How does a protein get hold of a surface that is part grease and part charge? At this site, helices present leucine, valine and alanine among threonines, asparagines, lysines and glutamates. A binder has to cover the hydrocarbon without stranding polar groups that would otherwise be content in water.

Our target is a phage replisome organizer N-terminal domain-containing protein from Phascolarctobacterium, possibly just one domain of it: MKDEKIHLVLHPDFFKQLKVKKMLRLPYGDKYLVIYIKMMLLAGKNDGYLKYDCKQEEFVEYLSLDLDESTNMVAEVLTFLLTNELAETHGKTAYLNGATYIGDNICSKETENKQ

Our binder is a nanobody, which starts as: QVQLVESGGGLVQAGGSLRLSCTASGRISSRYVSAWFRQAPGKEREFLATVLSDDTVLYYMDSVKGRFTISRDKGKNTVYLQMDSLKPEDTAVYYCTATPIGPNGEEYWGQGTQVTVSS

A model of the two together, with the target as the first chain:
Amino acid sequence: MKDEKIHLVLHPDFFKQLKVKKMLRLPYGDKYLVIYIKMMLLAGKNDGYLKYDCKQEEFVEYLSLDLDESTNMVAEVLTFLLTNELAETHGKTAYLNGATYIGDNICSKETENKQ
Amino acid sequence: QVQLVESGGGLVQAGGSLRLSCTASGRISSRYVSAWFRQAPGKEREFLATVLSDDTVLYYMDSVKGRFTISRDKGKNTVYLQMDSLKPEDTAVYYCTATPIGPNGEEYWGQGTQVTVSS
């Protein structure tokens, strides 16, 4: 059986990234970062994708329930991620570009969406 | 430099409607995110609704869902907020934003337009 233990990797220079510094300068930037990390952890269960069987305008509502975070705050974080190219949307799906994962027996993670 | 200009605000009775417009003075980019915010005096700014440049609506704030509709006019560089069933608690300055998607995209903000809903 394939090992399902997936770990998010935060490099020691994570906080030196320009986009992370930009996020932390926003009002409530610390909370934005917590939400972003939660989103990356959640997406790790699905190869970097967040997906819900819902109407497009309900996506943030479903995501906020999964994250146990304010819908308004999640909407702000997702918008920040989209505009800074830390995420992309494709219909009812969001992909988190900036996340890196490892597991116990990693097959090559195809990056066909990124190349 | 792109400027965003909001219009369509004003005084309206509770239960009434207004349509806000946000027009860009130049080309933003082929890919960008448009949003509406509002801020009442002494309160924190609220993120109301978001639409992508391909007309995909991503989000509505719960208290306005079903009453407010964000949309775009593809030919006019304009984003709209149709506000129906207005309540006194909707009284605020409404701001539009547009944010290019890209490594150096900066968020553009309008000056705001006042909406006042009388009881």
């Amino acid at each position: 059986m394939k090992d399902e233990k997936i770990h998010l990797v935060l490099h020691p220079d994570f906080f030196k990234q320009l986009k992370v510094k930009k996020m932390l300068r926003l009002p409530y930037g610390d909370k934005y970062l917590v939400i972003y990390i939660k989103m990356m952890l959640l997406a790790g269960k699905n190869d970097g994708y967040l997906k819900y069987d819902c109407k497009q305008e309900e996506f943030v509502e479903y995501l906020s329930l999964d994250l146990d975070e304010s819908t308004n705050m999640v909407a702000e974080v997702l918008t920040f991620l989209l505009t800074n190219e830390l995420a992309e949307t494709h219909g009812k799906t969001a992909y988190l570009n900036g996340a890196t994962y490892i597991g116990d027996n990693i097959c090559s993670k195809e990056t066909e969406n990124k190349q | 430099q792109v400027q965003l200009v909001e219009s369509g605000g004003g005084l309206v009775q509770a239960g009434g409607s207004l349509r806000l417009s946000c027009t860009a003075s130049g080309r933003i980019s082929s890919r960008y995110v448009s949003a509406w915010f509002r801020q009442a005096p002494g309160k924190e700014r609220e993120f109301l609704a978001t639409v992508l440049s391909d007309d995909t609506v991503l989000y509505y704030m719960d208290s306005v869902k079903g009453r407010f509709t964000i949309s775009r006019d593809k030919g006019k560089n304009t984003v709209y907020l149709q506000m129906d069933s207005l309540k006194p608690e909707d009284t605020a300055v409404y701001y539009c934003t547009a944010t290019p998607i890209g490594p150096n995209g900066e968020e553009y903000w309008g000056q705001g337009t006042q909406v006042t809903v009388s009881s």

Numbering runs sequentially along each chain, with no antibody scheme. Every structure here, and every rise or fall in binding, is a computational estimate rather than a measurement.

At the outset, the nanobody's framework residues Glu44, Phe47 and Lys65 reach the target's Tyr28, its helix around Ala75, and its Glu61, respectively. CDR2 lies against the target's Gln56, Val60 and Thr71 through Leu78, while CDR1 and CDR3 converge on its Thr83. Replacements are always in the nanobody, and each variant is compared with the baseline, the best design so far.

We begin with Val57 to Lys, Tyr59 to Ser and Thr99 to Val. Predicted verdict: a loss. In CDR2, Tyr59 covers the target's Val60, Thr71 and Ala75 and hydrogen-bonds to its Asn72. Serine keeps a hydroxyl but lacks the ring and its reach. No reliable pose emerges, so that explanation is an inference from the old contacts.

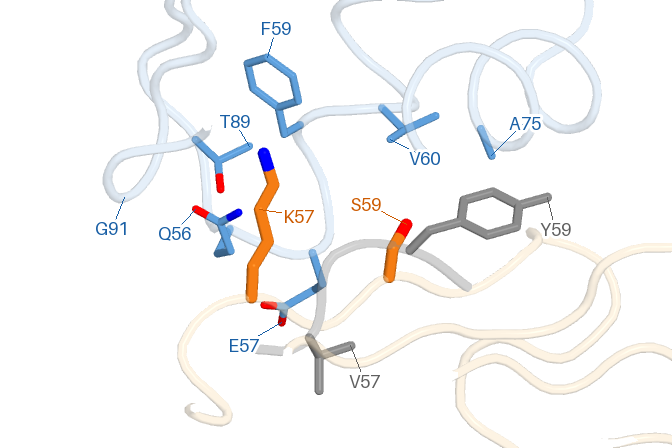
Tyr59 to Ser and Val57 to Lys, overlaid on the baseline pose near target Glu57, Val60 and Ala75, with old side chains gray, new ones orange and target residues blue. Here and below, any dashes link polar atoms that lie close in one sampled model; the discussion ignores those that don't recur across predictions.

With Leu58 to Gln, Pro100 to Leu and Ile101 to Arg, the nanobody is predicted to perform worse than the baseline. Leu58 rests on the target's Leu78, and Ile101 on its Glu85. Arginine beside glutamate sounds attractive, but two hydrophobic side chains turn polar, and the placement becomes uncertain.

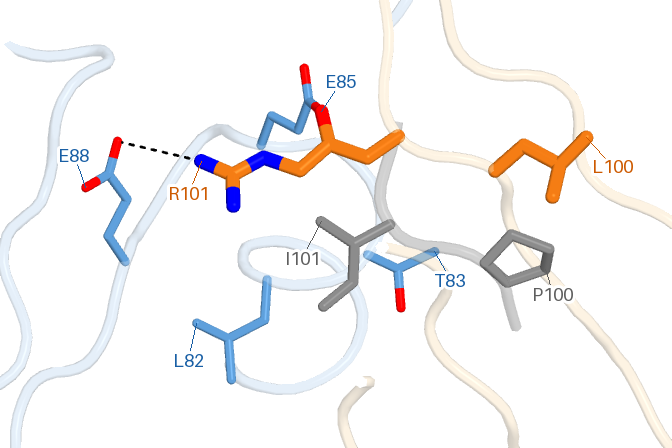
Ile101 to Arg and Pro100 to Leu, with target Leu82, Thr83 and Glu85.

In the variant with Thr50 to Ser, Thr56 to Gln and Val57 to Asn, the modelled interaction weakens. Of these CDR2 residues, only Thr56 makes much contact, against the target's Gln56. With no dependable new pose, the contacts leave the loss unexplained.

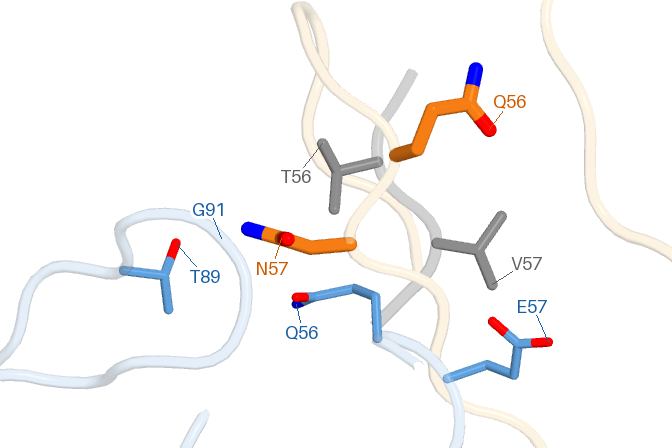
Val57 to Asn and Thr56 to Gln, overlaid on the baseline pose near target Gln56 and Glu57.

The computed verdict on Val57 to Thr, Leu58 to Lys and Tyr59 to Glu is reduced binding. The pose is again doubtful. Charges now replace the groups covering the target's Val60, Ala75 and Leu78, and burying a charge against hydrocarbon is usually costly.

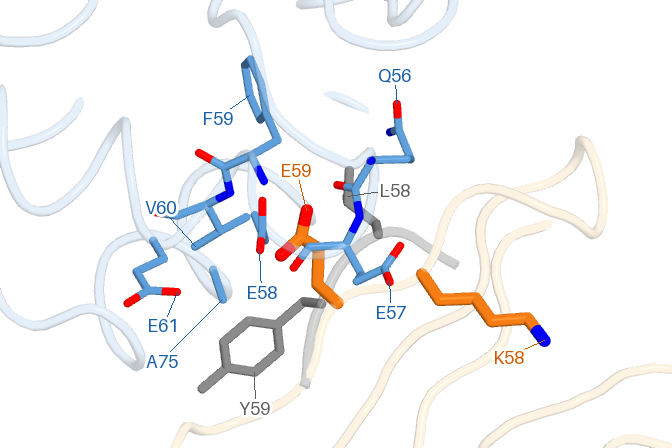
Tyr59 to Glu and Leu58 to Lys, overlaid on the baseline pose near target Val60, Glu61 and Ala75.

Combine Val33 to Ile, Thr99 to Ser and Pro100 to Ile, and the predicted grip is much tighter. In CDR1, Val33 touched the target's Thr83; isoleucine, one carbon larger, lies against Thr79 and Leu82, plausibly a better hydrophobic fit. In CDR3, Ser99 keeps the contact with target Thr83, which position 100 still only grazes.

Elsewhere, Thr56 gains a hydrogen bond to target Gln56, while Phe47 loses its backbone bond to target Asn72 and Tyr59 leaves target Val60. We cannot divide the credit, and all three replacements enter the baseline.

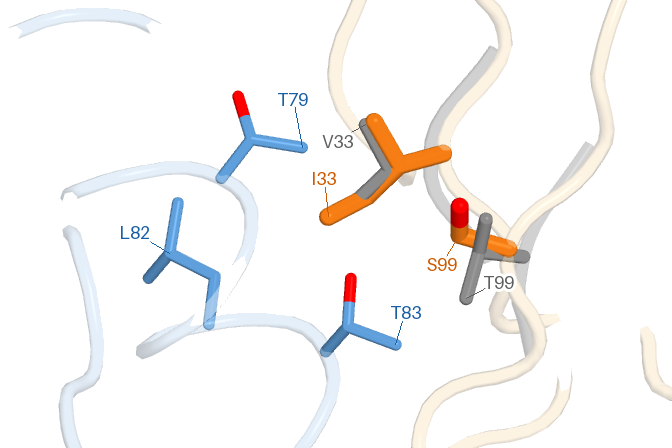
Val33 to Ile and Thr99 to Ser, with target Thr79, Leu82 and Thr83.

What Leu52 to Lys, Tyr59 to Trp and Gly105 to Glu do, basically, is cut predicted binding sharply. In the baseline, Leu52 meets the target's Leu82, and the Gly105 backbone bonds to its Lys22. No credible pose remains. Lysine probably suits that leucine poorly, and tryptophan, though aromatic, lacks the tyrosine hydroxyl.

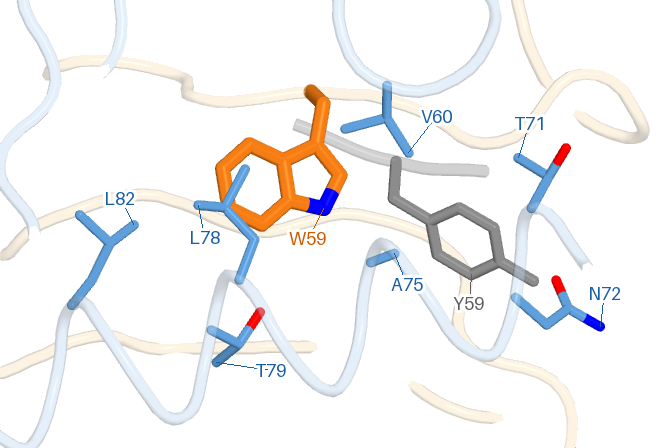
Tyr59 to Trp, with target Thr71, Asn72 and Ala75.

Take Leu58 to Ala, Tyr59 to Ile and Gly105 to Pro. Predicted verdict: a heavy loss, with no settled pose. Alanine is probably too short to span the target's Val60 and Leu78 as Leu58 does. Isoleucine offers target Asn72 no side-chain hydrogen bond, and proline constrains the backbone beside target Lys22.

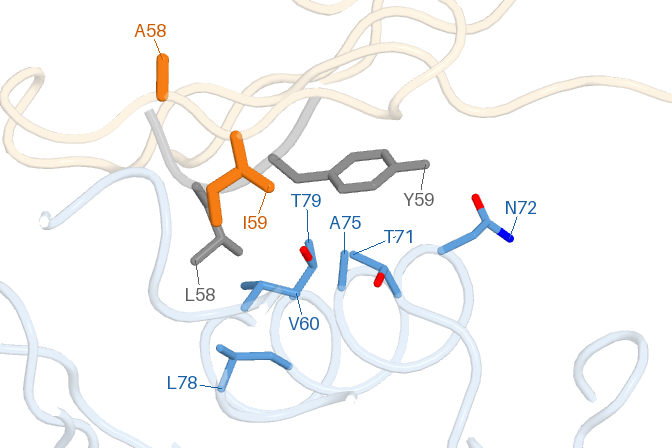
Tyr59 to Ile and Leu58 to Ala, overlaid on the baseline pose near target Val60, Asn72 and Leu78.

The form carrying Ser30 to Asp, Val57 to Ile and Asn104 to Ile is predicted to outperform the baseline. Position 30 has no stable contact either way, and position 57 only brushes the target. The clearest change is in CDR3, where Asn104 made a backbone hydrogen bond to the target's Lys22 and Ile104 instead nestles against its Leu18 and Lys19.

Remember that lysine has a hydrocarbon stem, so this pair can offer a greasy surface. That may explain the gain, though nothing isolates it. All three replacements are carried forward.

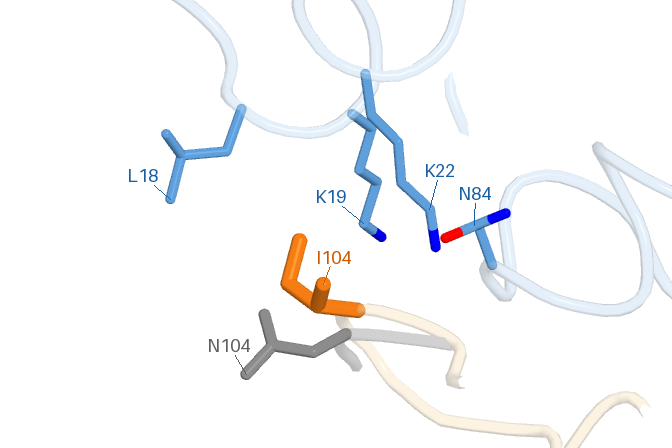
Asn104 to Ile, with target Leu18, Lys19 and Lys22.

With Thr50 to Glu, Leu58 to Ser and Gly105 to Asp, the modelled interaction is greatly weakened, and its geometry unclear. The baseline's Gly105 bonds through its backbone to the target's Lys22 and Asn84. Aspartate might complement that lysine, but could disturb the backbone, while serine gives up the hydrophobic bulk of Leu58.

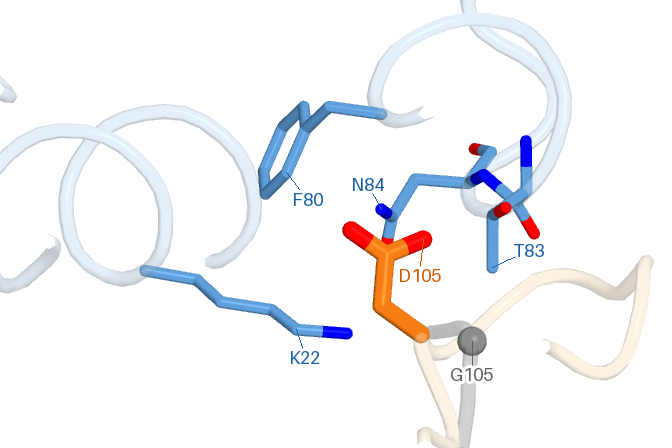
Gly105 to Asp, overlaid on the baseline pose near target Lys22, Thr83 and Asn84.

For Arg31 to Lys, Ser99 to Glu and Ile104 to Asn, the computed verdict is greatly reduced binding. Lysine keeps the charge of Arg31 but loses its salt bridge to the target's Glu85. Asn104 recovers the backbone bond to target Lys22 and abandons Leu18 and Lys19. Leu52 also leaves target Leu82, and Gly105 loses its bond to target Asn84.

Glu99 does add a hydrogen bond to target Thr83, but the new bonds apparently cannot pay for all that is lost.

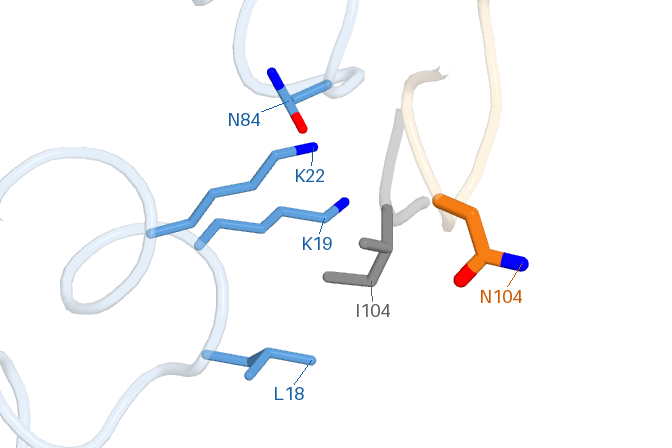
Ile104 to Asn, with target Leu18, Lys19 and Lys22.

After Arg31 to His, Thr56 to Glu and Gly102 to Arg, the expected grip is far looser, and the placement unreliable. Histidine, shorter and mostly neutral, is an unlikely substitute in the bridge to the target's Glu85. Gly102 bonds backbone to backbone with target Thr83, a close approach that may leave no room for a side chain.

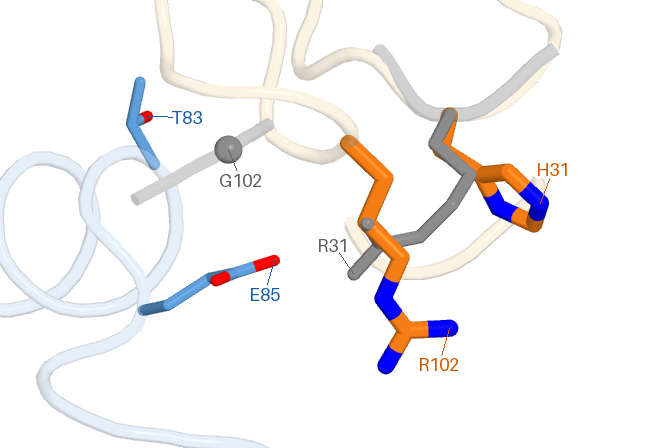
Gly102 to Arg and Arg31 to His, overlaid on the baseline pose near target Thr83 and Glu85.

What Ile33 to Arg, Gly102 to Pro and Glu106 to Lys do is lower predicted binding steeply, leaving no trustworthy pose. Glu106 hardly touches the target. The likelier problems are a long, charged side chain where Ile33 meets target Thr79, and a rigid proline, without an amide hydrogen, beside target Thr83.

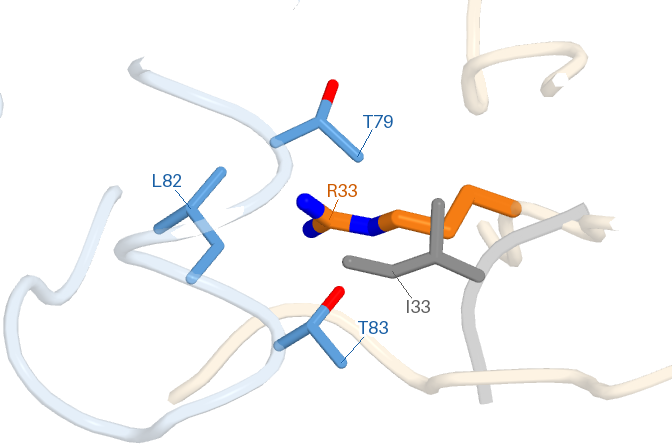
Ile33 to Arg, with target Thr79, Leu82 and Thr83.

Now consider Tyr59 to His, Ile101 to Pro and Pro103 to Ala. Predicted verdict: a large loss. His59 lies against the target's Val60, Thr71 and Ala75, but misses the hydrogen bond to Asn72. Position 101 moves from target Glu85 to Thr83, and position 103 loses its backbone bond to target Lys19.

The effects spread. Framework Phe37 and Met61 pick up target Glu76 and Asn72, but the Arg31 salt bridge goes, as do the contacts of Ile33 with target Thr79 and Ile104 with target Lys19. Moving a proline may have reshaped CDR3.

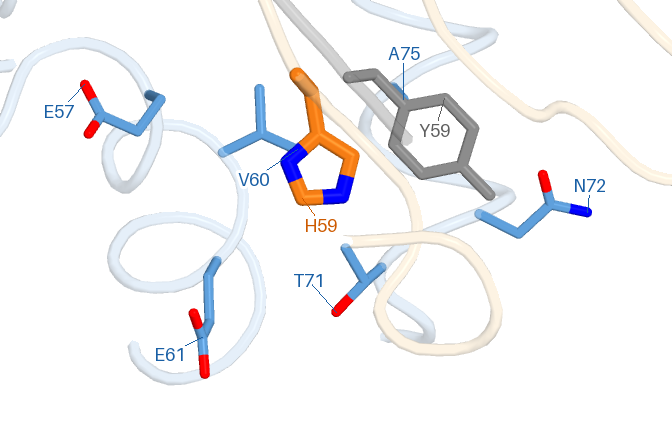
Tyr59 to His, with target Val60, Thr71, Asn72 and Ala75.

The form with Tyr59 to Gln, Pro103 to Gly and Glu106 to Gly is predicted to perform far below the baseline. Its pose is unresolved. Glutamine can hydrogen-bond but has no ring to lay against the target's Thr71 and Ala75, and two extra glycines probably make CDR3 costlier to order.

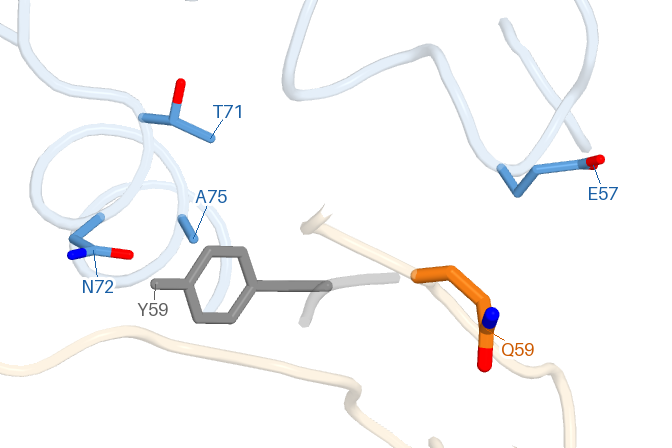
Tyr59 to Gln, with target Thr71, Asn72 and Ala75.

In the variant with Arg31 to His, Ile33 to Ser and Pro103 to Asn, the modelled interaction is much weaker. Lacking a firm pose, we can only note what is at risk: the salt bridge to the target's Glu85, the hydrophobic cover on its Thr79, and the loop shape at its Lys19.

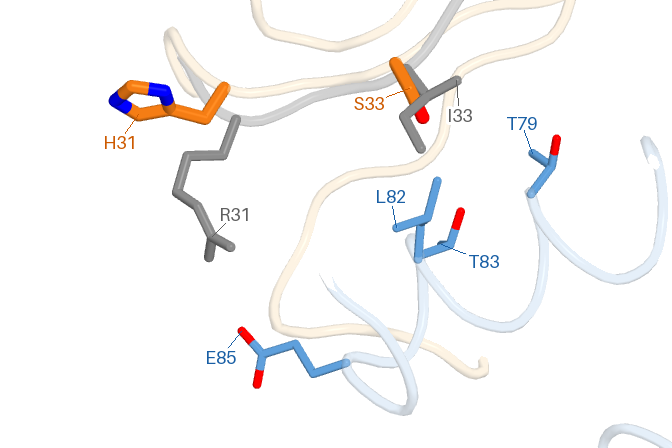
Ile33 to Ser and Arg31 to His, overlaid on the baseline pose near target Thr79 and Glu85.

The computed verdict on Leu52 to Val, Ile101 to Phe and Gly102 to Leu is severely reduced binding, without a convincing pose. All the new residues are hydrophobic, so shape may be the issue. Valine could fall short of the target's Leu82, while the larger pair could crowd its Thr83 and Glu85.

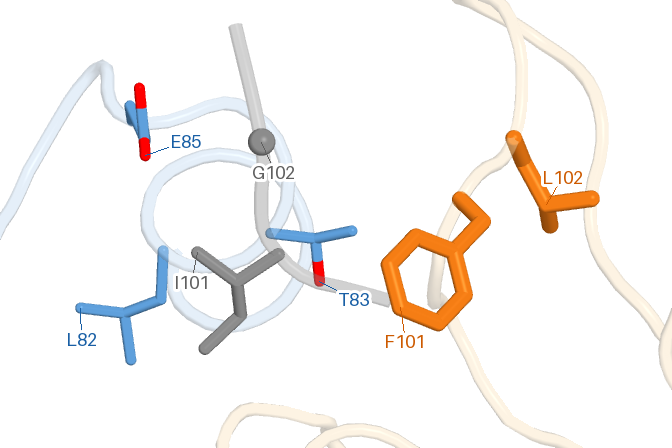
Ile101 to Phe and Gly102 to Leu, overlaid on the baseline pose near target Thr83 and Glu85.

With Leu52 to Gln, Ile101 to Tyr and Pro103 to Gly, the predicted grip is much looser, and the placement ambiguous. Glutamine would put an amide against the target's Leu82, tyrosine would add bulk at its Glu85, and glycine would slacken the loop at its Lys19. Any of these could contribute.

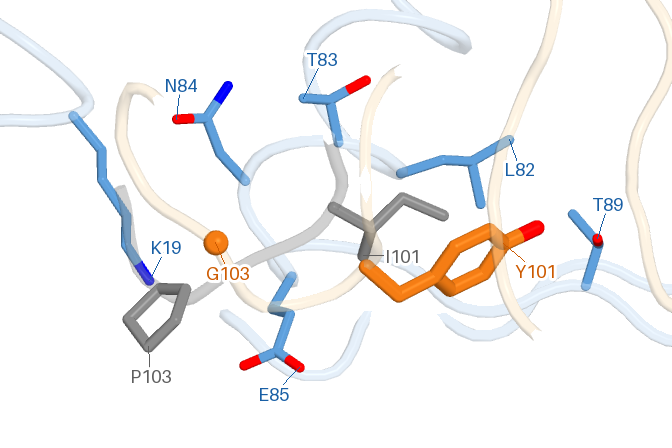
Ile101 to Tyr and Pro103 to Gly, with target Lys19, Thr83 and Glu85.

Together, Tyr59 to Thr, Gly102 to His and Ile104 to Phe drive predicted binding sharply down. The nanobody shifts, and none of the three keeps a stable contact. Ile33, Phe47 and Leu52 also come away from the target's Thr79, Glu76 and Leu82, respectively. Altering CDR2 and CDR3 together seems to unseat the residues between them.

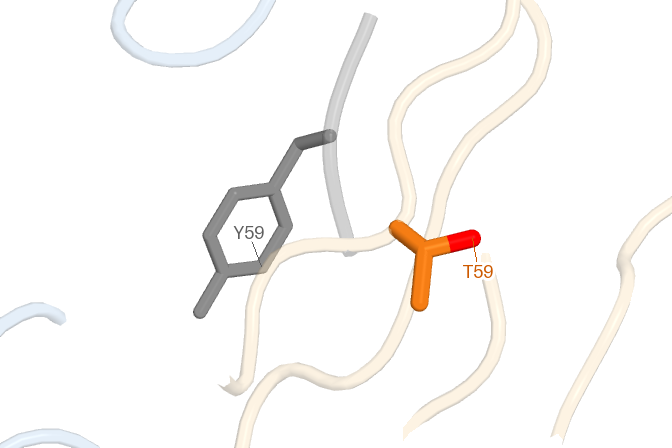
Tyr59 to Thr, with the baseline overlaid on the new pose and no target residue near enough to draw.

Take Leu58 to Met, Ser99 to Tyr and Gly102 to Leu. Predicted verdict: a substantial loss, with no secure pose. Methionine is a mild substitute against the target's Val60 and Leu78. Crowding at target Thr83 seems likelier, since both small residues touching it become bulky.

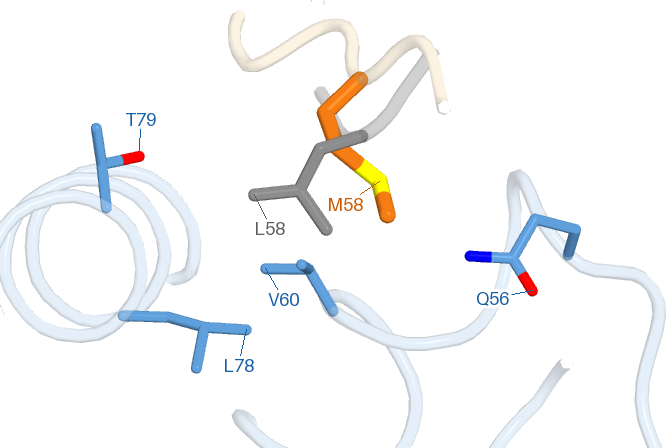
Leu58 to Met, overlaid on the baseline pose near target Val60 and Leu78.

The best design, then, carries Ser30 to Asp, Val33 to Ile, Val57 to Ile, Thr99 to Ser, Pro100 to Ile and Asn104 to Ile. It is predicted to bind far better than the starting nanobody, with a confidently modelled interface.

Its sequence is: QVQLVESGGGLVQAGGSLRLSCTASGRISDRYISAWFRQAPGKEREFLATVLSDDTILYYMDSVKGRFTISRDKGKNTVYLQMDSLKPEDTAVYYCTASIIGPIGEEYWGQGTQVTVSS

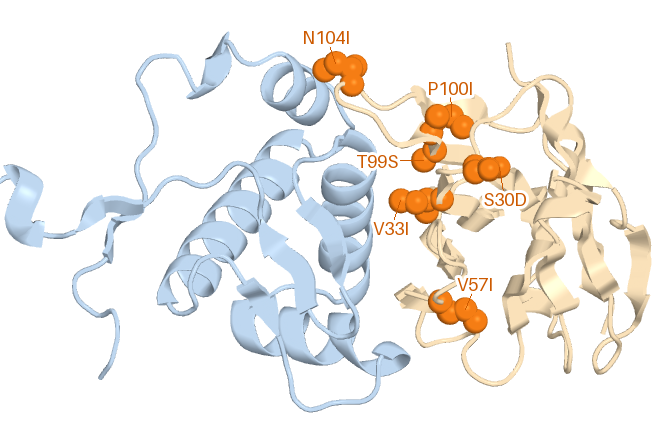
The whole final complex, with the target pale blue, the nanobody pale orange and side chains that differ from the start as orange spheres.

So what does this target want? Replacements always came in groups, so each preference is an inference. The predictions favor aliphatic side chains of fitting size: Ile33 on the target's Thr79, Leu52 on its Leu82, Leu58 across its Val60 and Leu78, Ile101 against its Glu85, and Ile104 on its Leu18 and Lys19.

Among the polar partners, they favor Tyr59, whose ring covers the target's Thr71 and Ala75 while it hydrogen-bonds to Asn72, and Arg31, which bridges to target Glu85. The framework's Glu44 and Phe47, never varied, add contacts with target Tyr28 and with Ala75 and Glu76.

In CDR3, they favor a small Ser99 and Gly102 beside the target's Thr83, with Pro103 and Gly105 presenting backbone to its Lys19, Lys22 and Asn84. They argue against charged or polar groups on the hydrophobic patches, bulk near target Thr83, and disturbing the glycines and proline that appear to shape this loop.